The site addressed here, on the bacterial large ribosomal subunit protein bL21, poses a mixed chemical problem. Its strands present the nonpolar side chains of leucine and isoleucine beside tyrosine, histidine and glutamine, with charged residues close by. A binder has to cover the greasy surface while leaving the polar groups either paired or in water. No binding measurement enters this account; every structure and every effect is a prediction.

Target sequence: MYAICNLKGHQVKVRPDETIKVQYRGDTKPGDIIVLDDILLLHNGKELKIGKPTVSAKVHAKVVEHGRDPKVIVFRKKKRTEYKKHKGHKQWFTLLHIEKIEAN

Starting sequence of the 85-residue minibinder: GPELSPEIRRRLLRRIERLERRGYEVQAVRYEPGRGVVLIIFRNPDGDPDDVLFVRYRVNFRTGRVRQTFIPEEEHDEARRRIYQ

Folding the sequences together gives this model.
Amino acid sequence: MYAICNLKGHQVKVRPDETIKVQYRGDTKPGDIIVLDDILLLHNGKELKIGKPTVSAKVHAKVVEHGRDPKVIVFRKKKRTEYKKHKGHKQWFTLLHIEKIEAN
Amino acid sequence: GPELSPEIRRRLLRRIERLERRGYEVQAVRYEPGRGVVLIIFRNPDGDPDDVLFVRYRVNFRTGRVRQTFIPEEEHDEARRRIYQ
Repeated sequence: MYAICNLKGHQVKVRPDETIKVQYRGDTKPGDIIVLDDILLLHNGKELKIGKPTVSAKVHAKVVEHGRDPKVIVFRKKKRTEYKKHKGHKQWFTLLHIEKIEAN
Repeated sequence: GPELSPEIRRRLLRRIERLERRGYEVQAVRYEPGRGVVLIIFRNPDGDPDDVLFVRYRVNFRTGRVRQTFIPEEEHDEARRRIYQ
């Protein structure tokens, strides 16, 4: 069983009892339960559901922690945006534990 | 609503499961409401570099027709952009 969820423009494959890394959710704290309802596809063992645009389903996820990616040393010269202060780039992430995929 | 008959959904499921047994995983789904289709993108993360890494299904909700496209290695960078469009 798995689902494809849209999280702020990024699609993530989720399975029950899986921990996934997503974009930082600063409005949450470890232990919070969040519901993901932007479900694009659900494969539940015997059935396939494809959203138009979304499937009637919910994913219950527990916030495990917030973390920070290691600092990245920029070696590319494609863009000169380094001259314009890109120090505000988000390097934080959130780990979500998938508690349940609920199909309606 | 009920755009796909149960029969069409079962056939699509079997096609997807066959790809998944070959190591492909659903990577992305894109609904195109104006055209009545959905795109399903598969990627094989463990494939041989000389193999096809991406497969795209184009599923017509009205007819149930599935068109399968293999994205060759030569187009990998361009294909990534087109796959998600």

Each step mutates the parent sequence, the best design up to that point, and is judged against it.

I16Q+Y31P in the binder is expected to lower affinity for the target sharply. In the first helix, Q16 still meets target L48, as I16 does, but offers it a polar amide. In the first strand, P31 keeps the tyrosine's contact with target P53 and loses that with K52. Binder I40 gains target I50, but the binder's E3 salt bridge to K52, L12 contact with L48 and E20 hydrogen bond to Y2 all disappear. Either the amide or the strand proline could be responsible.

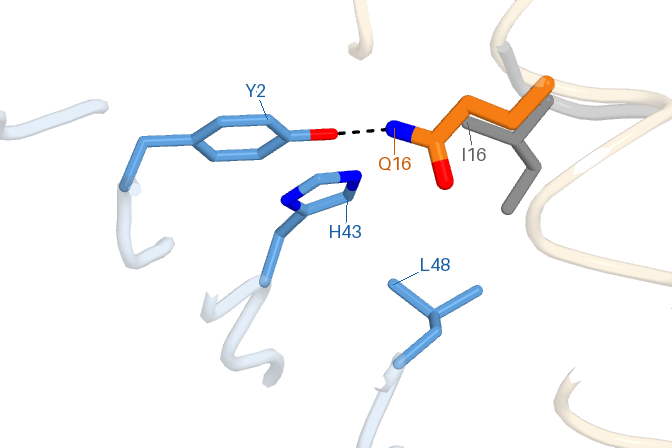
I16Q near target Y2, H43 and L48, with the old side chain in gray, the new one in orange and target residues in blue. Here and below, any dashes link polar atoms that lie close in one sampled model; the discussion ignores those that don't recur across predictions.

Following E20Y, the modelled complex shows severely impaired binding. E20, in the binder's first helix, lies against target Y2 and hydrogen-bonds to it. Tyrosine is bulkier and uncharged, and the variant cannot be placed reliably on the target, so its contacts are unknown.

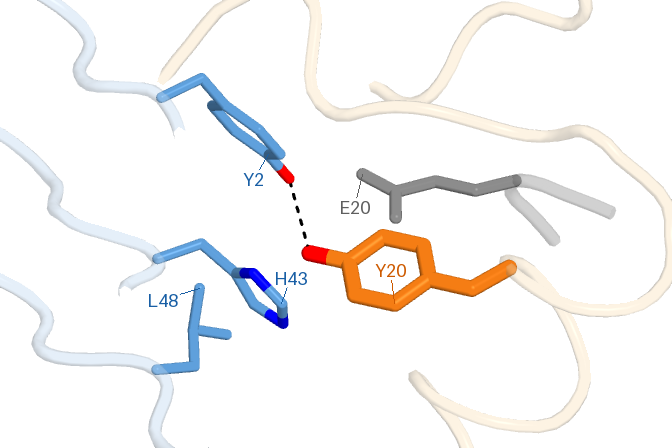
E20Y with target Y2, H43 and L48.

With E20L, predicted binding deteriorates steeply. Leucine is closer to glutamate in size but cannot hydrogen-bond to target Y2 through its side chain. The binding mode is again uncertain, which suggests that bulk alone does not explain the tyrosine result.

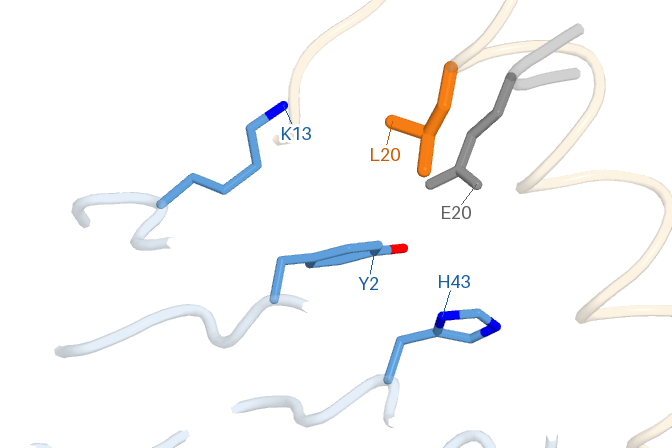
E20L with target Y2, K13 and H43.

As a result of E20I, computed affinity decreases greatly, and no dependable complex emerges. All three replacements remove the carboxylate, so the simplest inference is that its interaction with target Y2 helps locate the binder.

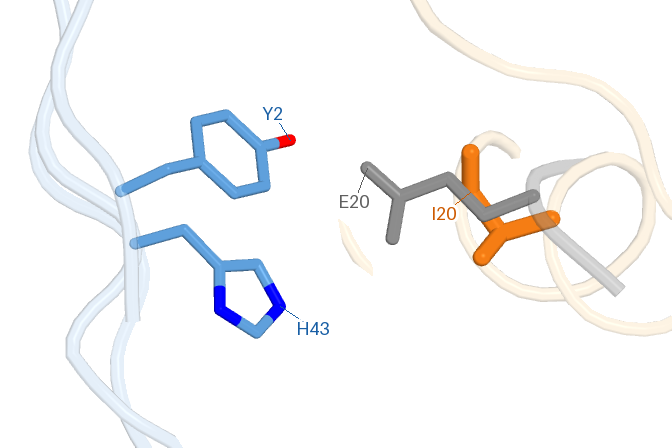
E20I, laid onto the parent's pose, with target Y2 and H43.

V29I+Y31L, both in the binder's first strand, is expected to weaken binding. I29 keeps the valine's backbone hydrogen bond to target Q11 and its contacts with L40 and L41, but loses I4. L31 touches target I50 and G51 in place of K52 and P53. Binder Y84 gains target Q11, while binder R9 loses its salt bridge to E47 and binder L13 leaves K46 and E47. The altered strand may seat the helix less well, though the two effects cannot be separated.

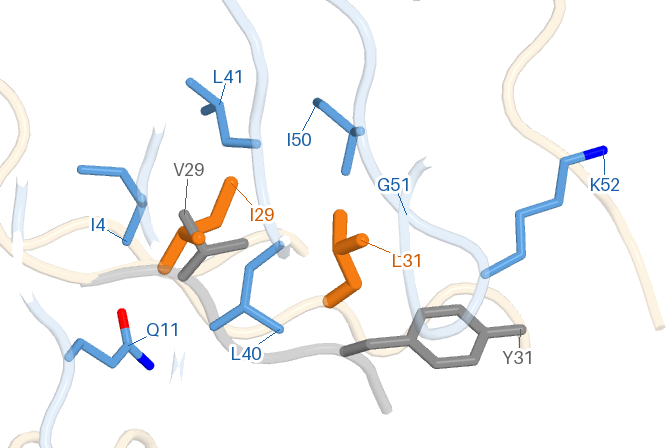
V29I+Y31L with target I4, Q11, L40, L41 and I50 to K52.

After E3V+V29P, the prediction shows heavily impaired binding, with no trustworthy arrangement of the chains. Valine cannot form the salt bridge that E3, in the binder's opening loop, makes with target K52. Proline lacks a backbone NH and fits strands poorly, which probably disturbs the hydrogen bond from position 29 to target Q11. Either change could suffice.

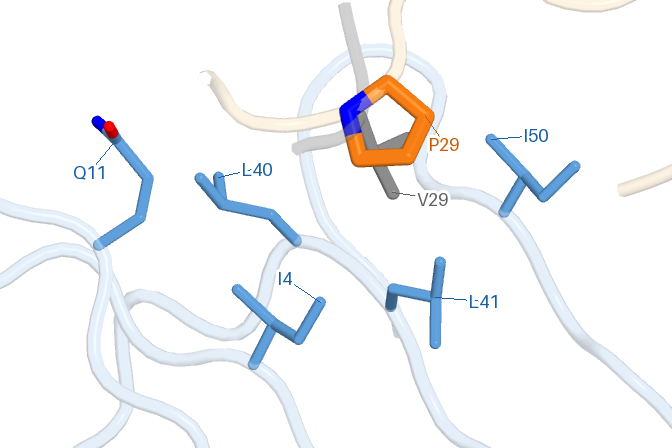
V29P with target I4, Q11, L40, L41 and I50.

For E3Q+E17Y, modelled binding deteriorates markedly. Glutamine keeps the shape of E3 but not its charge opposite target K52, and tyrosine replaces a helix glutamate that hydrogen-bonds to target H43. The variant's position is too uncertain to reveal new contacts. Both steps that neutralize E3 fare badly, but each includes another mutation.

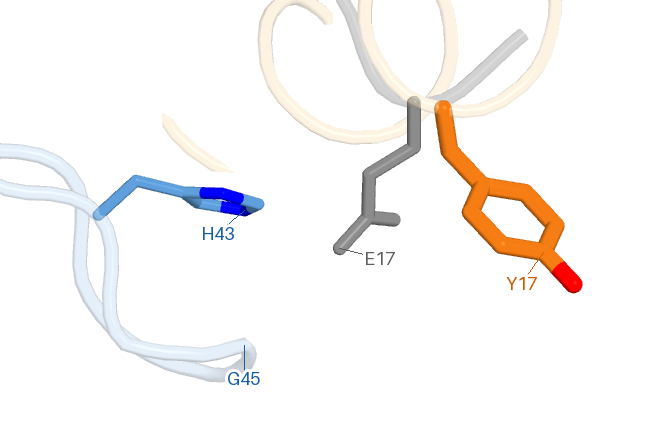
E17Y with target H43 and G45.

With V38Y, predicted affinity holds about level. In the binder's second strand, Y38 retains the valine's contact with target I50, reaches G51 and hydrogen-bonds to its backbone. Binder V29 gains target I50 and binder Y84 gains Q11, but the R9 salt bridge to target E47 is lost. Gains and loss may cancel, and the parent sequence is retained.

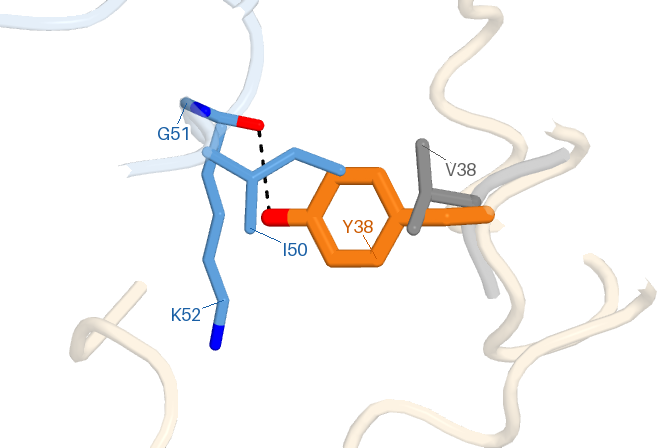
V38Y with target I50, G51 and K52.

V38A+D48G is expected to raise affinity for the target. A38 only grazes target I50, and binder loop position 48 has no lasting target contact as either aspartate or glycine. Binder I40 now meets target L41 and I50, and binder R9 settles against E47, although binder L13 loses target L48. Alanine may let its neighbors approach, or glycine may relax the loop; neither is tested alone. Both mutations enter the parent sequence.

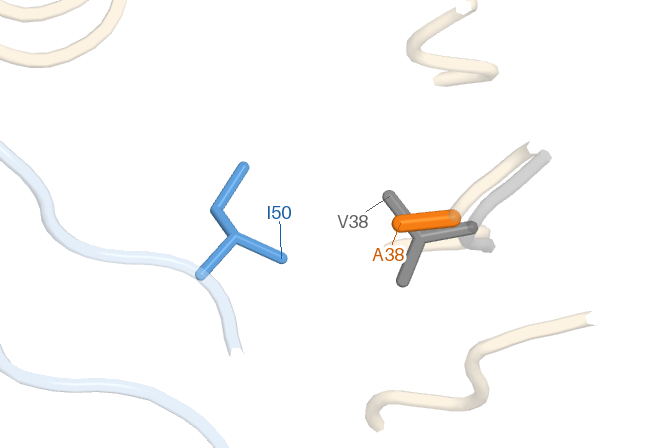
V38A with target I50.

Following V26N+V59L, predicted binding is greatly impaired and the binder has no well-defined placement. In the parent, V26 of the first strand covers target Y2 and I4, and V59 of the third strand rests on target I50. Asparagine brings polarity to a largely nonpolar contact, leucine adds bulk, and both favor strands less than valine does. Any of these effects could contribute.

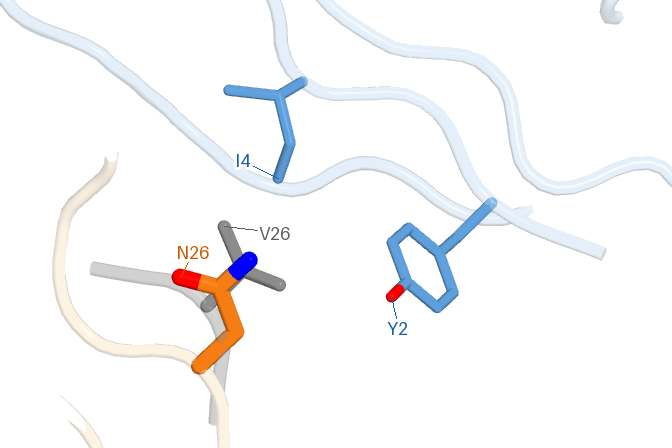
V26N, laid onto the parent's pose, with target Y2 and I4.

With E25W, computed binding deteriorates strongly. E25, in the binder's first strand, forms a salt bridge with target K13 in the starting design but only brushes it in this parent. W25 lies against target K13 and R15, yet binder R9 loses its contact and salt bridge with E47, and binder G1 loses its backbone hydrogen bond to K52. Removing an acid beside basic residues may cost more than the ring contributes.

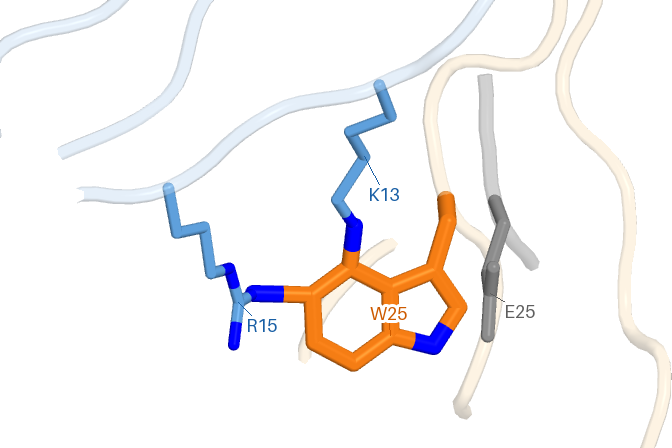
E25W with target K13 and R15.

As a result of I16V, predicted affinity increases. The shorter helix side chain gives up the isoleucine's firm contact with target L48 and only skims L48 and Y2, while binder I40 loses target L41. These contacts do not explain the gain, though a smaller nonpolar residue may let the helix sit more comfortably. I16V joins the parent sequence.

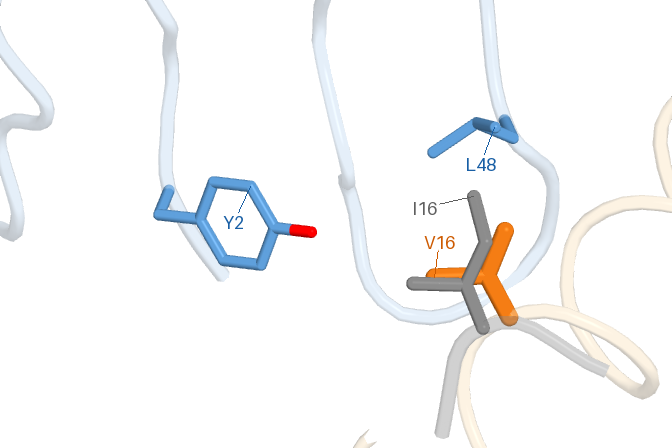
I16V with target Y2 and L48.

E25K+F61L is expected to lower affinity. K25, like E25, has only marginal contact with target K13, but now presents a like charge. In a binder loop, L61 keeps the phenylalanine's contacts with target I50 and K52 and adds a backbone hydrogen bond to K52. Binder G1 loses its own bond to K52, and binder I40 regains target L41. Loss of the acid would fit E25W as well, but F61L may share the blame.

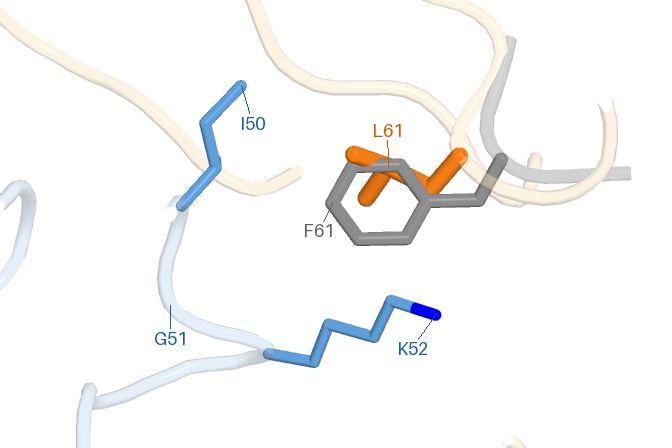
F61L with target I50, G51 and K52.

Following E7R+E78R, the modelled complex shows essentially unchanged binding. These positions, in the binder's first and second helices, make no persistent target contact with either charge, which probably explains the tolerance. The pair is not kept.

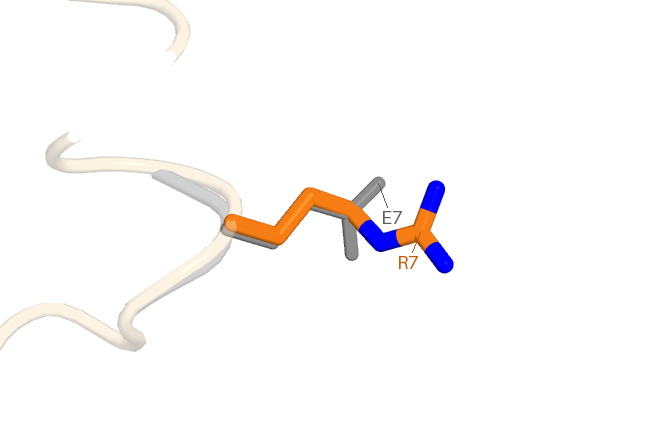
E7R, with no target residue near enough to be drawn.

With E73L, predicted binding persists much as before. Neither side chain at this second-helix position engages the target steadily. Binder I40 regains target L41 to no evident benefit, and the parent sequence stands.

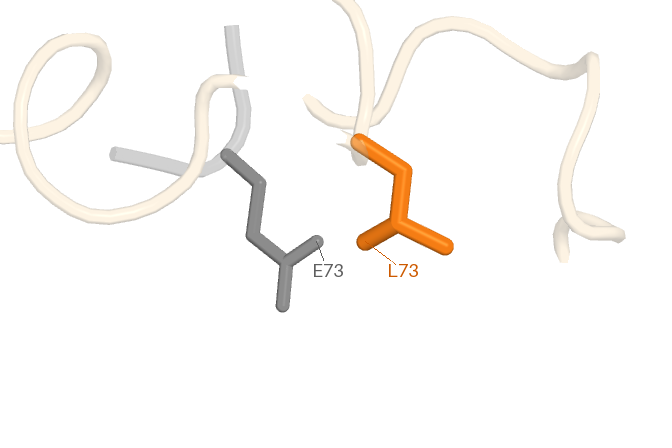
E73L, with no target residue near enough to be drawn.

After Y84E, computed affinity roughly holds. At the end of the binder's second helix, glutamate rests against target Q11 as tyrosine does, while binder V29 loses target L40. The Q11 contact apparently needs no ring, and the mutation is not carried forward.

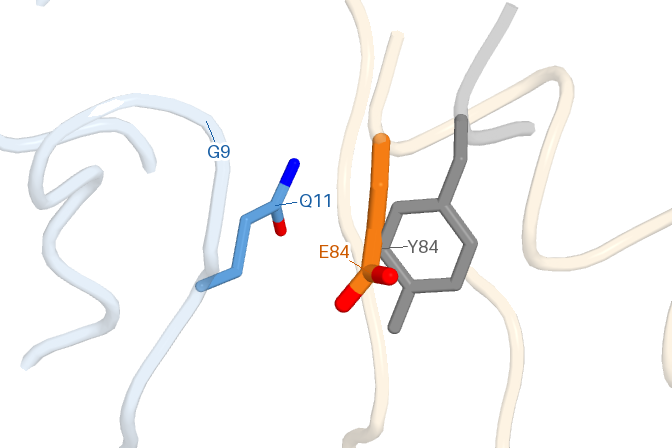
Y84E with target G9 and Q11.

The best design overall carries I16V+V38A+D48G. It is predicted to bind far better than the starting design, and its interface is modelled with confidence.

Final sequence: GPELSPEIRRRLLRRVERLERRGYEVQAVRYEPGRGVALIIFRNPDGGPDDVLFVRYRVNFRTGRVRQTFIPEEEHDEARRRIYQ

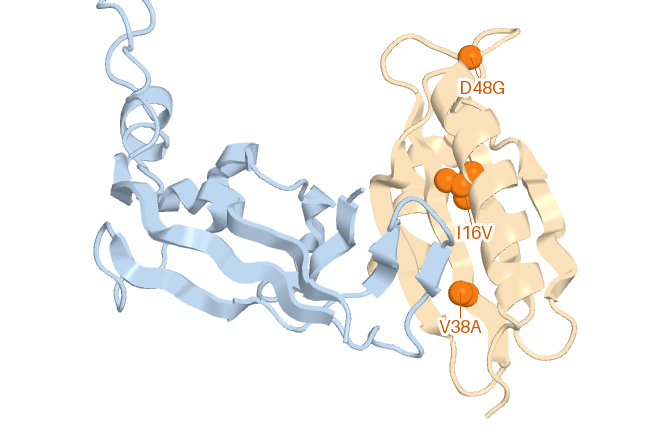
The final complex, with the target in pale blue, the binder in pale orange and side chains that differ from the start as orange spheres.

The predictions favor a binder that covers the target's nonpolar strands with modestly sized hydrophobic side chains. Binder V26 covers target Y2 and I4, and V29 covers I4, L40 and L41 while its backbone bonds to Q11. Binder L12 and L13 meet target L48, and binder I40, V59 and F61 gather at target I50, with Y31 beside K52. Valine is preferred to isoleucine at binder position 16, and alanine at 38 is favored together with glycine at 48.

Among the binder's polar residues, the clearest preference is for glutamate at 20, facing target Y2. More tentatively, the predictions support E25 near target K13, E3 paired with K52, E17 beside H43 and R9 paired with E47, whereas binder positions 7, 73, 78 and 84 tolerate the changes tried. They disfavor aromatic or aliphatic replacements for E20 and tryptophan at 25. On evidence from paired mutations only, they also argue against proline in the first strand and polar amides at 16 or 26. Added contact area alone does not predict tighter binding at this site.